# A nanobody against a MarR family regulator

A tyrosine stands on a strand of the target, a bacterial MarR family EPS-associated transcriptional regulator, in a site made of helices, strands and loops.

Target: MSDSPAEIFHDPAPDPAHYALLKLIEANPDISQRELARQMGVSLGKANYCLKALMEKGFVKLENFRNSSNKLAYAYLLTPAGLEEKARVTLAFLRRKEREYETIKDEISRLRVEVQSLDAAREGDDLNAPCR

Starting nanobody: QVQLQQSGGGLVQAGGSLRLSCAASGRFFESDAVGWFRQAPGKEREFVGGIILDFDITTYADSVRGRFTISRDDAKATVYLQMNSLKPEDTAVYYCATPGPDSNYISPNSDNIWGQGTQVTVSS

Folding the sequences together gives this model.
């Protein structure tokens, strides 16, 4: 299978929509697709597509609850594989955020040096400025 | 809010077949599921069967399992209840329903969106 993404040099970036969906289902298995879409900030069609994709991968399953003969009730649940996938994706997002933090930290350090140079120049200006 | 339009009922002899239709008023259903219920005179409305639309997962009450089949036609935004091997005990008004907004649950007395009902009469 020459077109597998898993064979291309590095792990693909986690899909934020899939991660959000895994988190929402874990937190509220009784959630409807409409409420999933609302909390994800996406269309109902996008939420449906993502949910179907996770179910096809075996990360999410649908449970029909028939503890009474007189109703239809259902829930979306994480499978054991889905819980493992959520952990993997959480770790991947943490690693990405740590890299972003280090970048921001370096930018702040450079700005602090620049500000100190401006303060030194301003102090030099004050020493050279007339007493006015 | 989606409205549900039902069709297909009538009178049939025992052993016969009927197909009921439940159509969404818009271009598609806006809910995860459609359920079928029935109410015989003097009795409470009872669950018959249901479908989780996007996954084609069906479930049926024990009294109809093997005789009734739920299917769908997405182009018409319609769900069908095919009723075979009908018995006089199947005589009732049949209703389709969807869960209320933001709900994953349909029961006879919950806040569902209901179709108008259609009479099915099975003569002996």
């Amino acid at each position: 299978m020459s077109d597998s993404p898993a064979e291309i040099f590095h792990d693909p970036a986690p899909d934020p929509a899939h991660y959000a969906l895994l988190k929402l289902i874990e937190a509220n298995p009784d959630i409807s697709q409409r409420e999933l879409a609302r909390q994800m900030g996406v269309s109902l069609g996008k939420a449906n597509y993502c949910l179907k994709a996770l179910m096809e991968k075996g990360f999410v399953k649908l449970e029909n609850f028939r503890n009474s003969s007189n109703k239809l009730a259902y829930a979306y649940l994480l499978t054991p594989a889905g819980l493992e996938e959520k952990a993997r994706v959480t770790l991947a997002f943490l690693r990405r955020k740590e890299r972003e933090y280090e970048t921001i930290k370096d930018e702040i350090s450079r700005l602090r040096v620049e500000v100190q140079s401006l303060d030194a120049a301003r102090e030099g200006d004050d020493l050279n400025a007339p007493c006015r | 809010q989606v409205q549900l339009q039902q069709s297909g009922g009538g009178l049939v002899q025992a052993g016969g077949s009927l197909r009921l239709s439940c159509a969404a008023s818009g271009r598609f259903f806006e809910s995860d599921a459609v359920g079928w219920f029935r109410q015989a005179p003097g009795k409470e409305r009872e669950f018959v069967g249901g479908i989780i639309l996007d996954f084609d997962i069906t479930t049926y009450a024990d009294s109809v399992r093997g005789r009734f089949t739920i299917s769908r036609d997405d182009a018409k935004a319609t769900v069908y209840l095919q009723m075979n091997s009908l018995k006089p005990e199947d005589t009732a008004v049949y209703y389709c329903a969807t869960p209320g907004p933001d709900s994953n649950y349909i029961s006879p007395n919950s806040d569902n969106i209901w179709g108008q009902g259609t009479q099915v009469t099975v003569s002996s």

All structures and binding outcomes here are computed predictions, not experimental measurements. Numbering is sequential along each chain, with no antibody scheme. The tyrosine is target Y74; residues not marked as the target's belong to the nanobody. Each variant is built on and compared with the reference, the best design so far.

## CDR2 and CDR3 across the site

D54 hydrogen-bonds to target N48 and T59 to target R66, while D102 lies near target E35 and Y105 against target A73. What do D54F, T59A, D102G and Y105D do together?

Result: The score is essentially unchanged, so the reference stays. F54 meets target N48 and K52, and D105 forms a salt bridge with target K71. These gains may offset the lost hydrogen bonds.

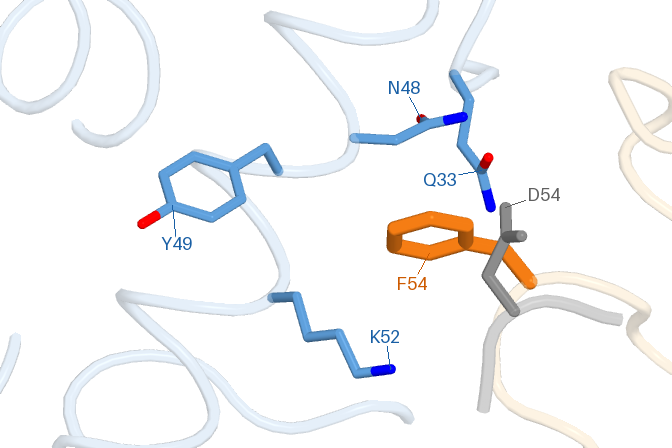
D54F near target N48 and K52, with the old side chain gray, the new one orange and the target blue. Here and below, any dashes link polar atoms that lie close in one sampled model; the text goes by what most predictions agree on, which may be fewer bonds.

How does Y105V fare, shrinking the CDR3 side chain that rests on target A73?

Result: It is favored by the calculation and becomes the reference. V105 only grazes target K71, L72 and A73, so contacts do not explain the gain. Valine's preference for extended backbone may help.

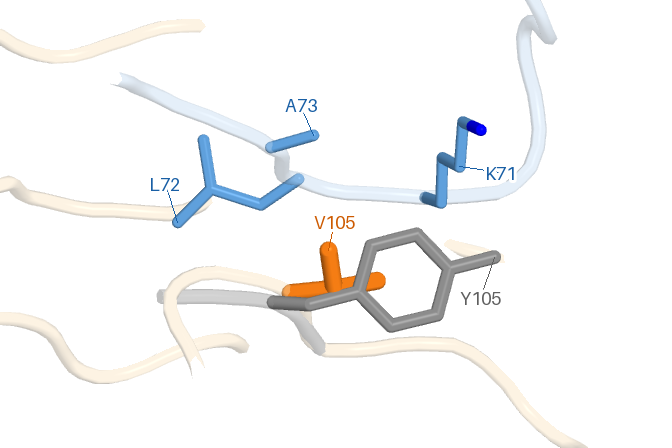
Y105V beside target K71, L72 and A73.

I57 touches target L62, T59 grazes target N64 and L72, P99 grazes target Y74, and I106 pairs its backbone with target L72. What follows from I57N, T59M, P99R and I106Y?

Result: The variant is far inferior by the score. It cannot be placed reliably, and no single mutation can be blamed.

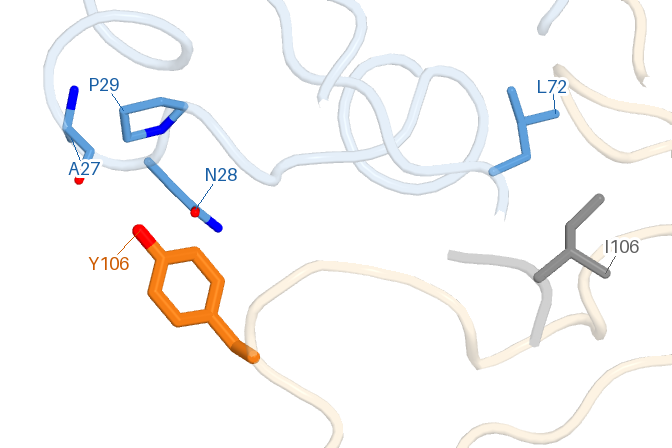
I106Y overlaid on the reference pose, near target P29 and L72.

E30 makes a backbone hydrogen bond with target R34, D102 neighbors target E35, N104 bonds to the backbone of target D30, I31 and Y74, and I106 lies on target L72. What about E30G, D102Y, N104L and I106L?

Result: The calculation disfavors the set. Both leucines keep their backbone pairing, but L104 cannot make asparagine's side-chain hydrogen bonds, one plausible cost.

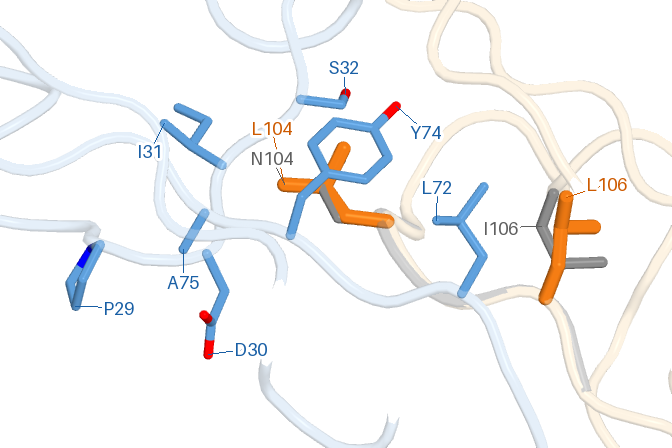
N104L and I106L near target D30, I31, L72 and Y74.

D54 in CDR2 hydrogen-bonds with target N48 and K52. How does nonpolar D54I compare?

Result: Strongly favored by the calculation, it becomes the reference. I54 nestles against target L51, K52 and M55, while CDR1 gains contacts with target L44 and N48. This greasy helix surface probably suits isoleucine better than a carboxylate.

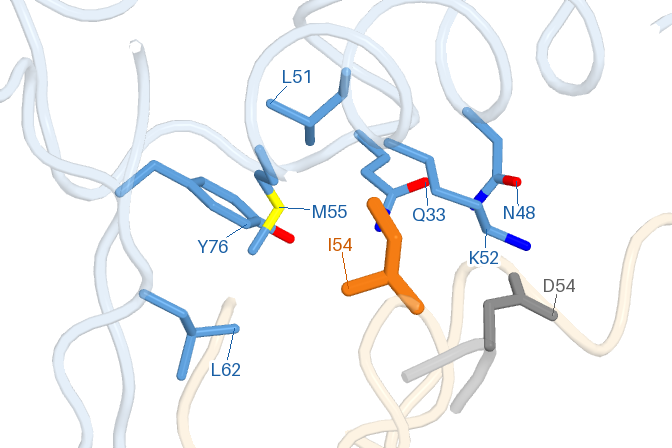
D54I beside target L51, K52 and M55.

I57 in CDR2 leans on target L62. What does I57R do?

Result: This variant is inferior by the score. R57 still touches target L62 but finds no polar partner, which may leave its charge uncompensated.

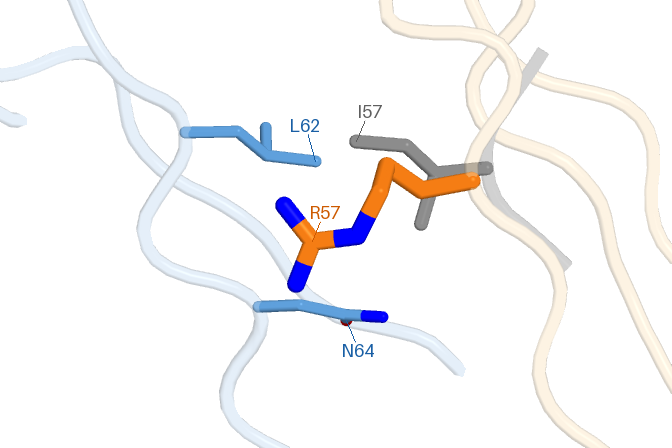
I57R near target L62 and N64.

## CDR1 and CDR3 along the helices and strand

S103 in CDR3 just brushes target S32. Does the added methyl of S103T matter?

Result: The calculation disfavors it. T103 touches just as lightly, and T59 loses its hydrogen bond to target R66. Local contacts offer no explanation.

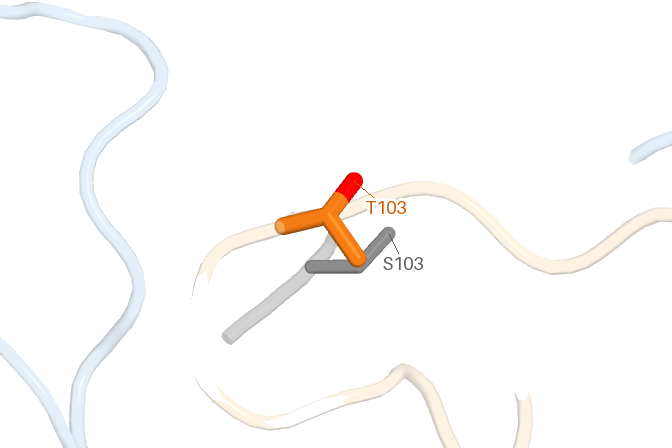
S103T, with no target residue close enough to draw.

E30 in CDR1 now makes a backbone hydrogen bond with target N48. What happens with uncharged E30Q?

Result: It is heavily disfavored by the calculation. Q30 loses that bond and merely skims target Q33, suggesting that the loop sits differently.

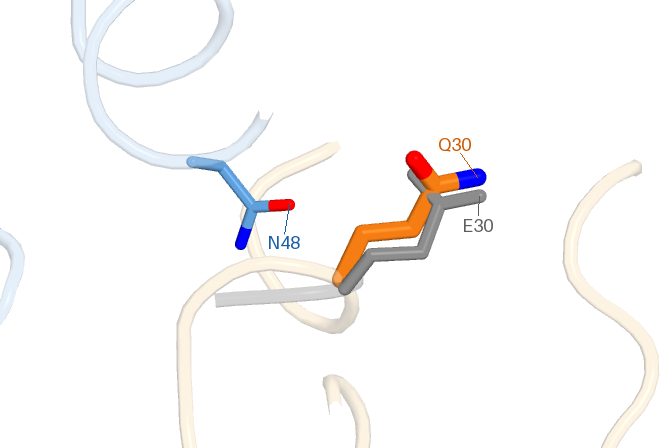
E30Q near target N48.

F28 covers target L44, G45 and N48; A33 touches target Y74; I52 spans target L62, L72 and Y74; and I106 pairs with target L72. How do F28M, A33R, I52V and I106F fare?

Result: They are far inferior by the score. The pose shifts: R33 bonds to the backbone of target L72 and Y74, but F106 lacks the backbone pairing and M28 retains only target N48. Those losses probably outweigh the gain.

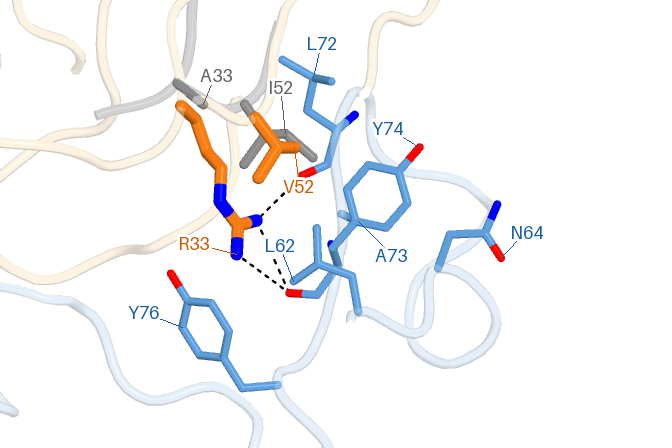
A33R and I52V near target L62, L72 and Y74.

T58 has no lasting contact, P101 grazes target S32 and R34, V105 touches target A73, and S107 touches target K71. What of T58I, P101E, V105Y and S107T?

Result: The combination is disfavored by the calculation. Contacts change little, with E101 only brushing target R34. Restoring the tyrosine, whose earlier replacement helped, may contribute.

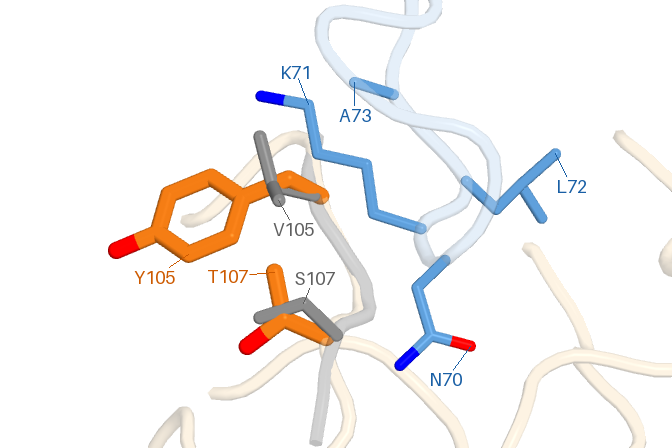
V105Y and S107T near target K71 and A73.

N104 in CDR3 hydrogen-bonds to the backbone of target D30, I31 and Y74. What does N104I do?

Result: By the score, it is far inferior. I104 touches target D30, S32 and Y74 but makes none of those bonds. Exposed backbone here apparently needs a polar partner.

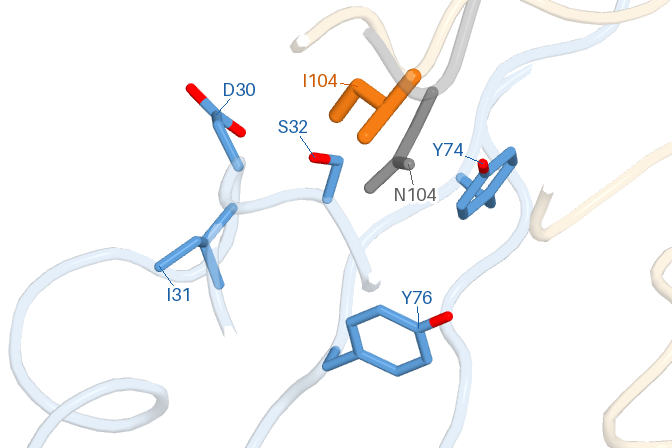
N104I among target D30, I31, S32 and Y74.

D102 sits near like-charged target E35 and forms a salt bridge with target R38. How does the reversal D102R compare?

Result: The calculation disfavors it. R102 pairs with target E35 but now lies near positive target R38. It trades one repulsion for another, and the original pairing may be worth more.

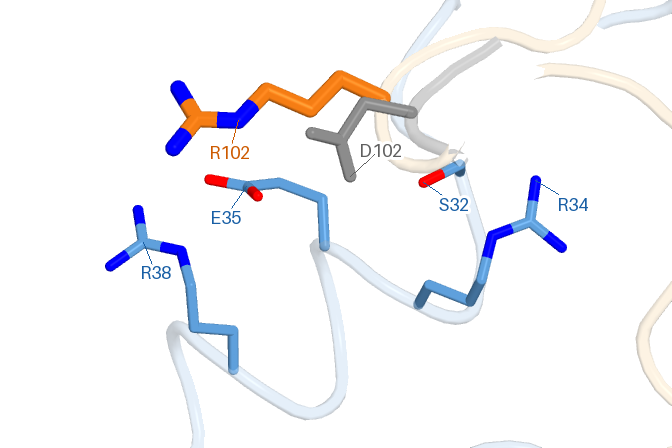
D102R near target E35 and R38.

N104 also rests against target Y74. What happens when N104F brings a ring there?

Result: The variant is strongly disfavored by the calculation, with no dependable binding geometry. Like leucine and isoleucine, phenylalanine lacks the amide, and its bulk may add crowding.

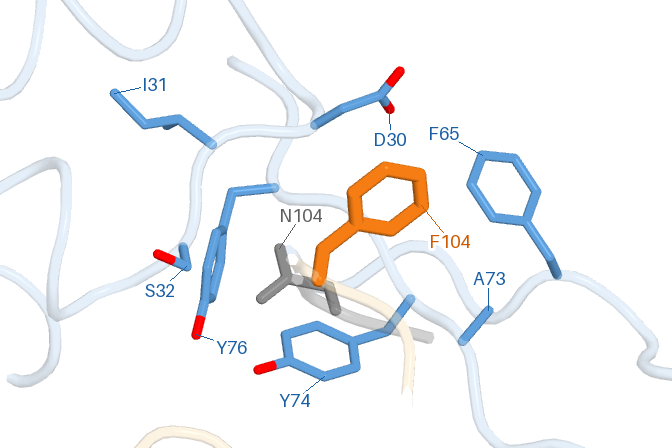
N104F near target D30, I31 and Y74.

## Around the rim

P108 in CDR3 rests against target N70. How does P108F fare?

Result: It proves far inferior by the score. F108 keeps that contact and the framework gains others, but CDR1 loses contacts with target L44 and R34. Proline may keep the loop in a shape that seats the whole nanobody.

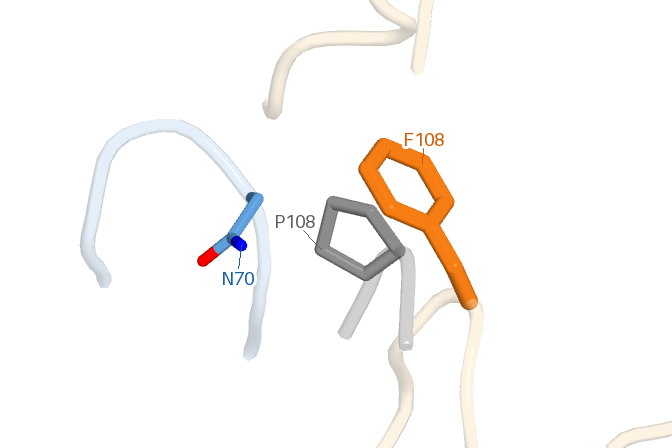
P108F beside target N70.

F28 covers target L44, G45 and N48, D32 and D102 form salt bridges with target R34 and R38 respectively, and I106 pairs with target L72. What do F28W, D32Y, D102L and I106R do?

Result: The calculation strongly disfavors them and yields no trustworthy complex. Removing both acids is a plausible cause, though untested in isolation.

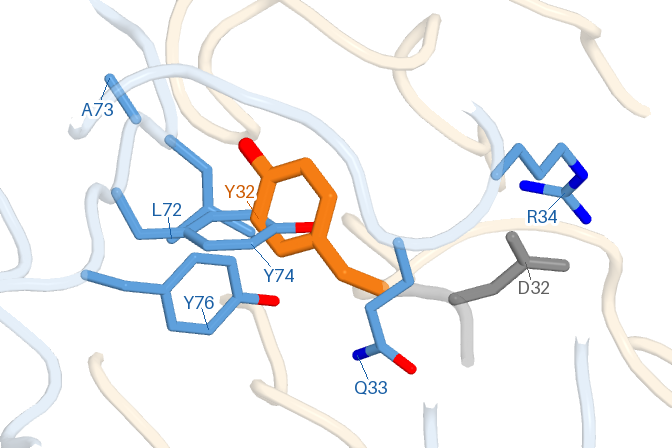
D32Y overlaid on the reference pose, near target Q33, R34 and Y74.

I54 lies against target L51, K52 and M55. What does I54P change?

Result: This variant is far inferior by the score. P54 touches only target N48, and F28 loses target L44. Proline probably cannot reach the nonpolar patch and may distort CDR2.

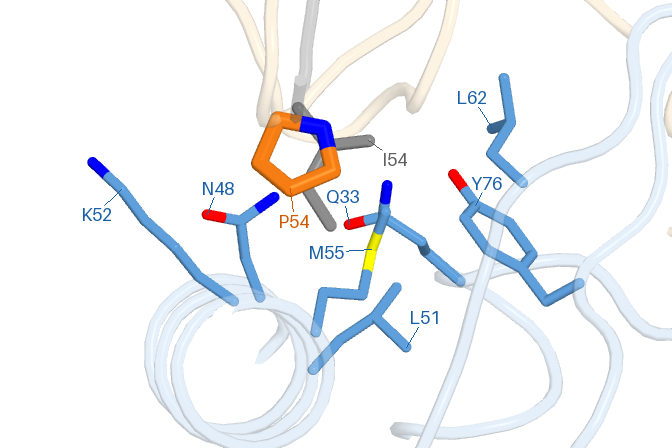
I54P near target N48, L51, K52 and M55.

E30 has its backbone bond with target N48, F55 touches target M55 and E56, I57 touches target L62, and P101 grazes target S32 and R34. How do E30Q, F55W, I57R and P101E fare together?

Result: The set is superior by the score and becomes the reference. Q30 keeps the backbone bond, W55 keeps phenylalanine's partners, R57 adds a hydrogen bond to target N64, and E101 forms a salt bridge with target R38. E30Q and I57R each lose alone, so context evidently matters, but no one mutation can take the credit.

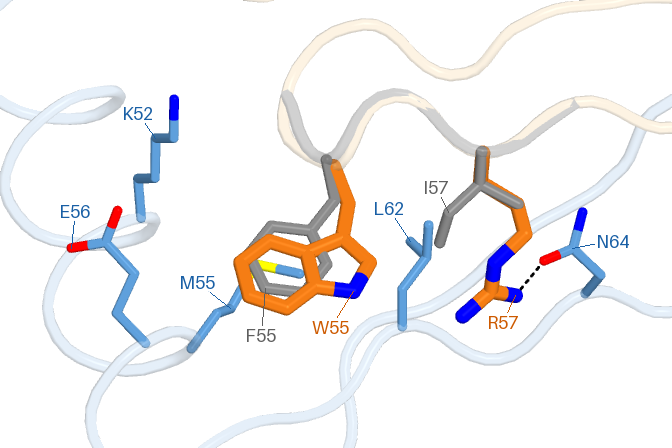
F55W and I57R near target M55, E56, L62 and N64.

## What the target asks for

This last reference is the overall best, far superior to the start by the score, with a confidently predicted interface. It carries E30Q, D54I, F55W, I57R, P101E and Y105V.

Final nanobody: QVQLQQSGGGLVQAGGSLRLSCAASGRFFQSDAVGWFRQAPGKEREFVGGIILIWDRTTYADSVRGRFTISRDDAKATVYLQMNSLKPEDTAVYYCATPGEDSNVISPNSDNIWGQGTQVTVSS

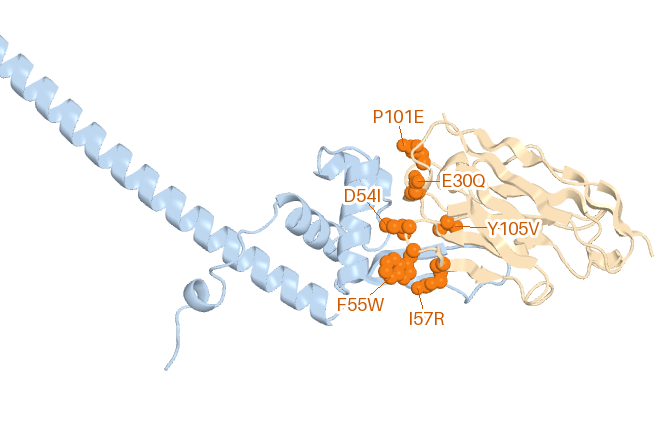
The final complex, with the target pale blue, the nanobody pale orange and the changed side chains as orange spheres.

The predictions favor a CDR3 that pairs with the backbone of target L72 and Y74, using I106 and N104, with the asparagine amide also bonding to target backbone. Valine is preferred to tyrosine at nanobody position 105, and proline to phenylalanine at 108.

They also favor nonpolar cover: I54 on target L51 and M55, F28 on target L44, and I52 across target L62, L72 and Y74. Acids at nanobody positions 32, 101 and 102 complement target R34 and R38 in the best model, while framework R45 and F47 hold the loop at target N70.

For predicted binding, avoid hydrophobic replacements for N104, proline or aspartate at 54, arginine at 102 and threonine at 103. Q30 and R57 are supported only within their combination.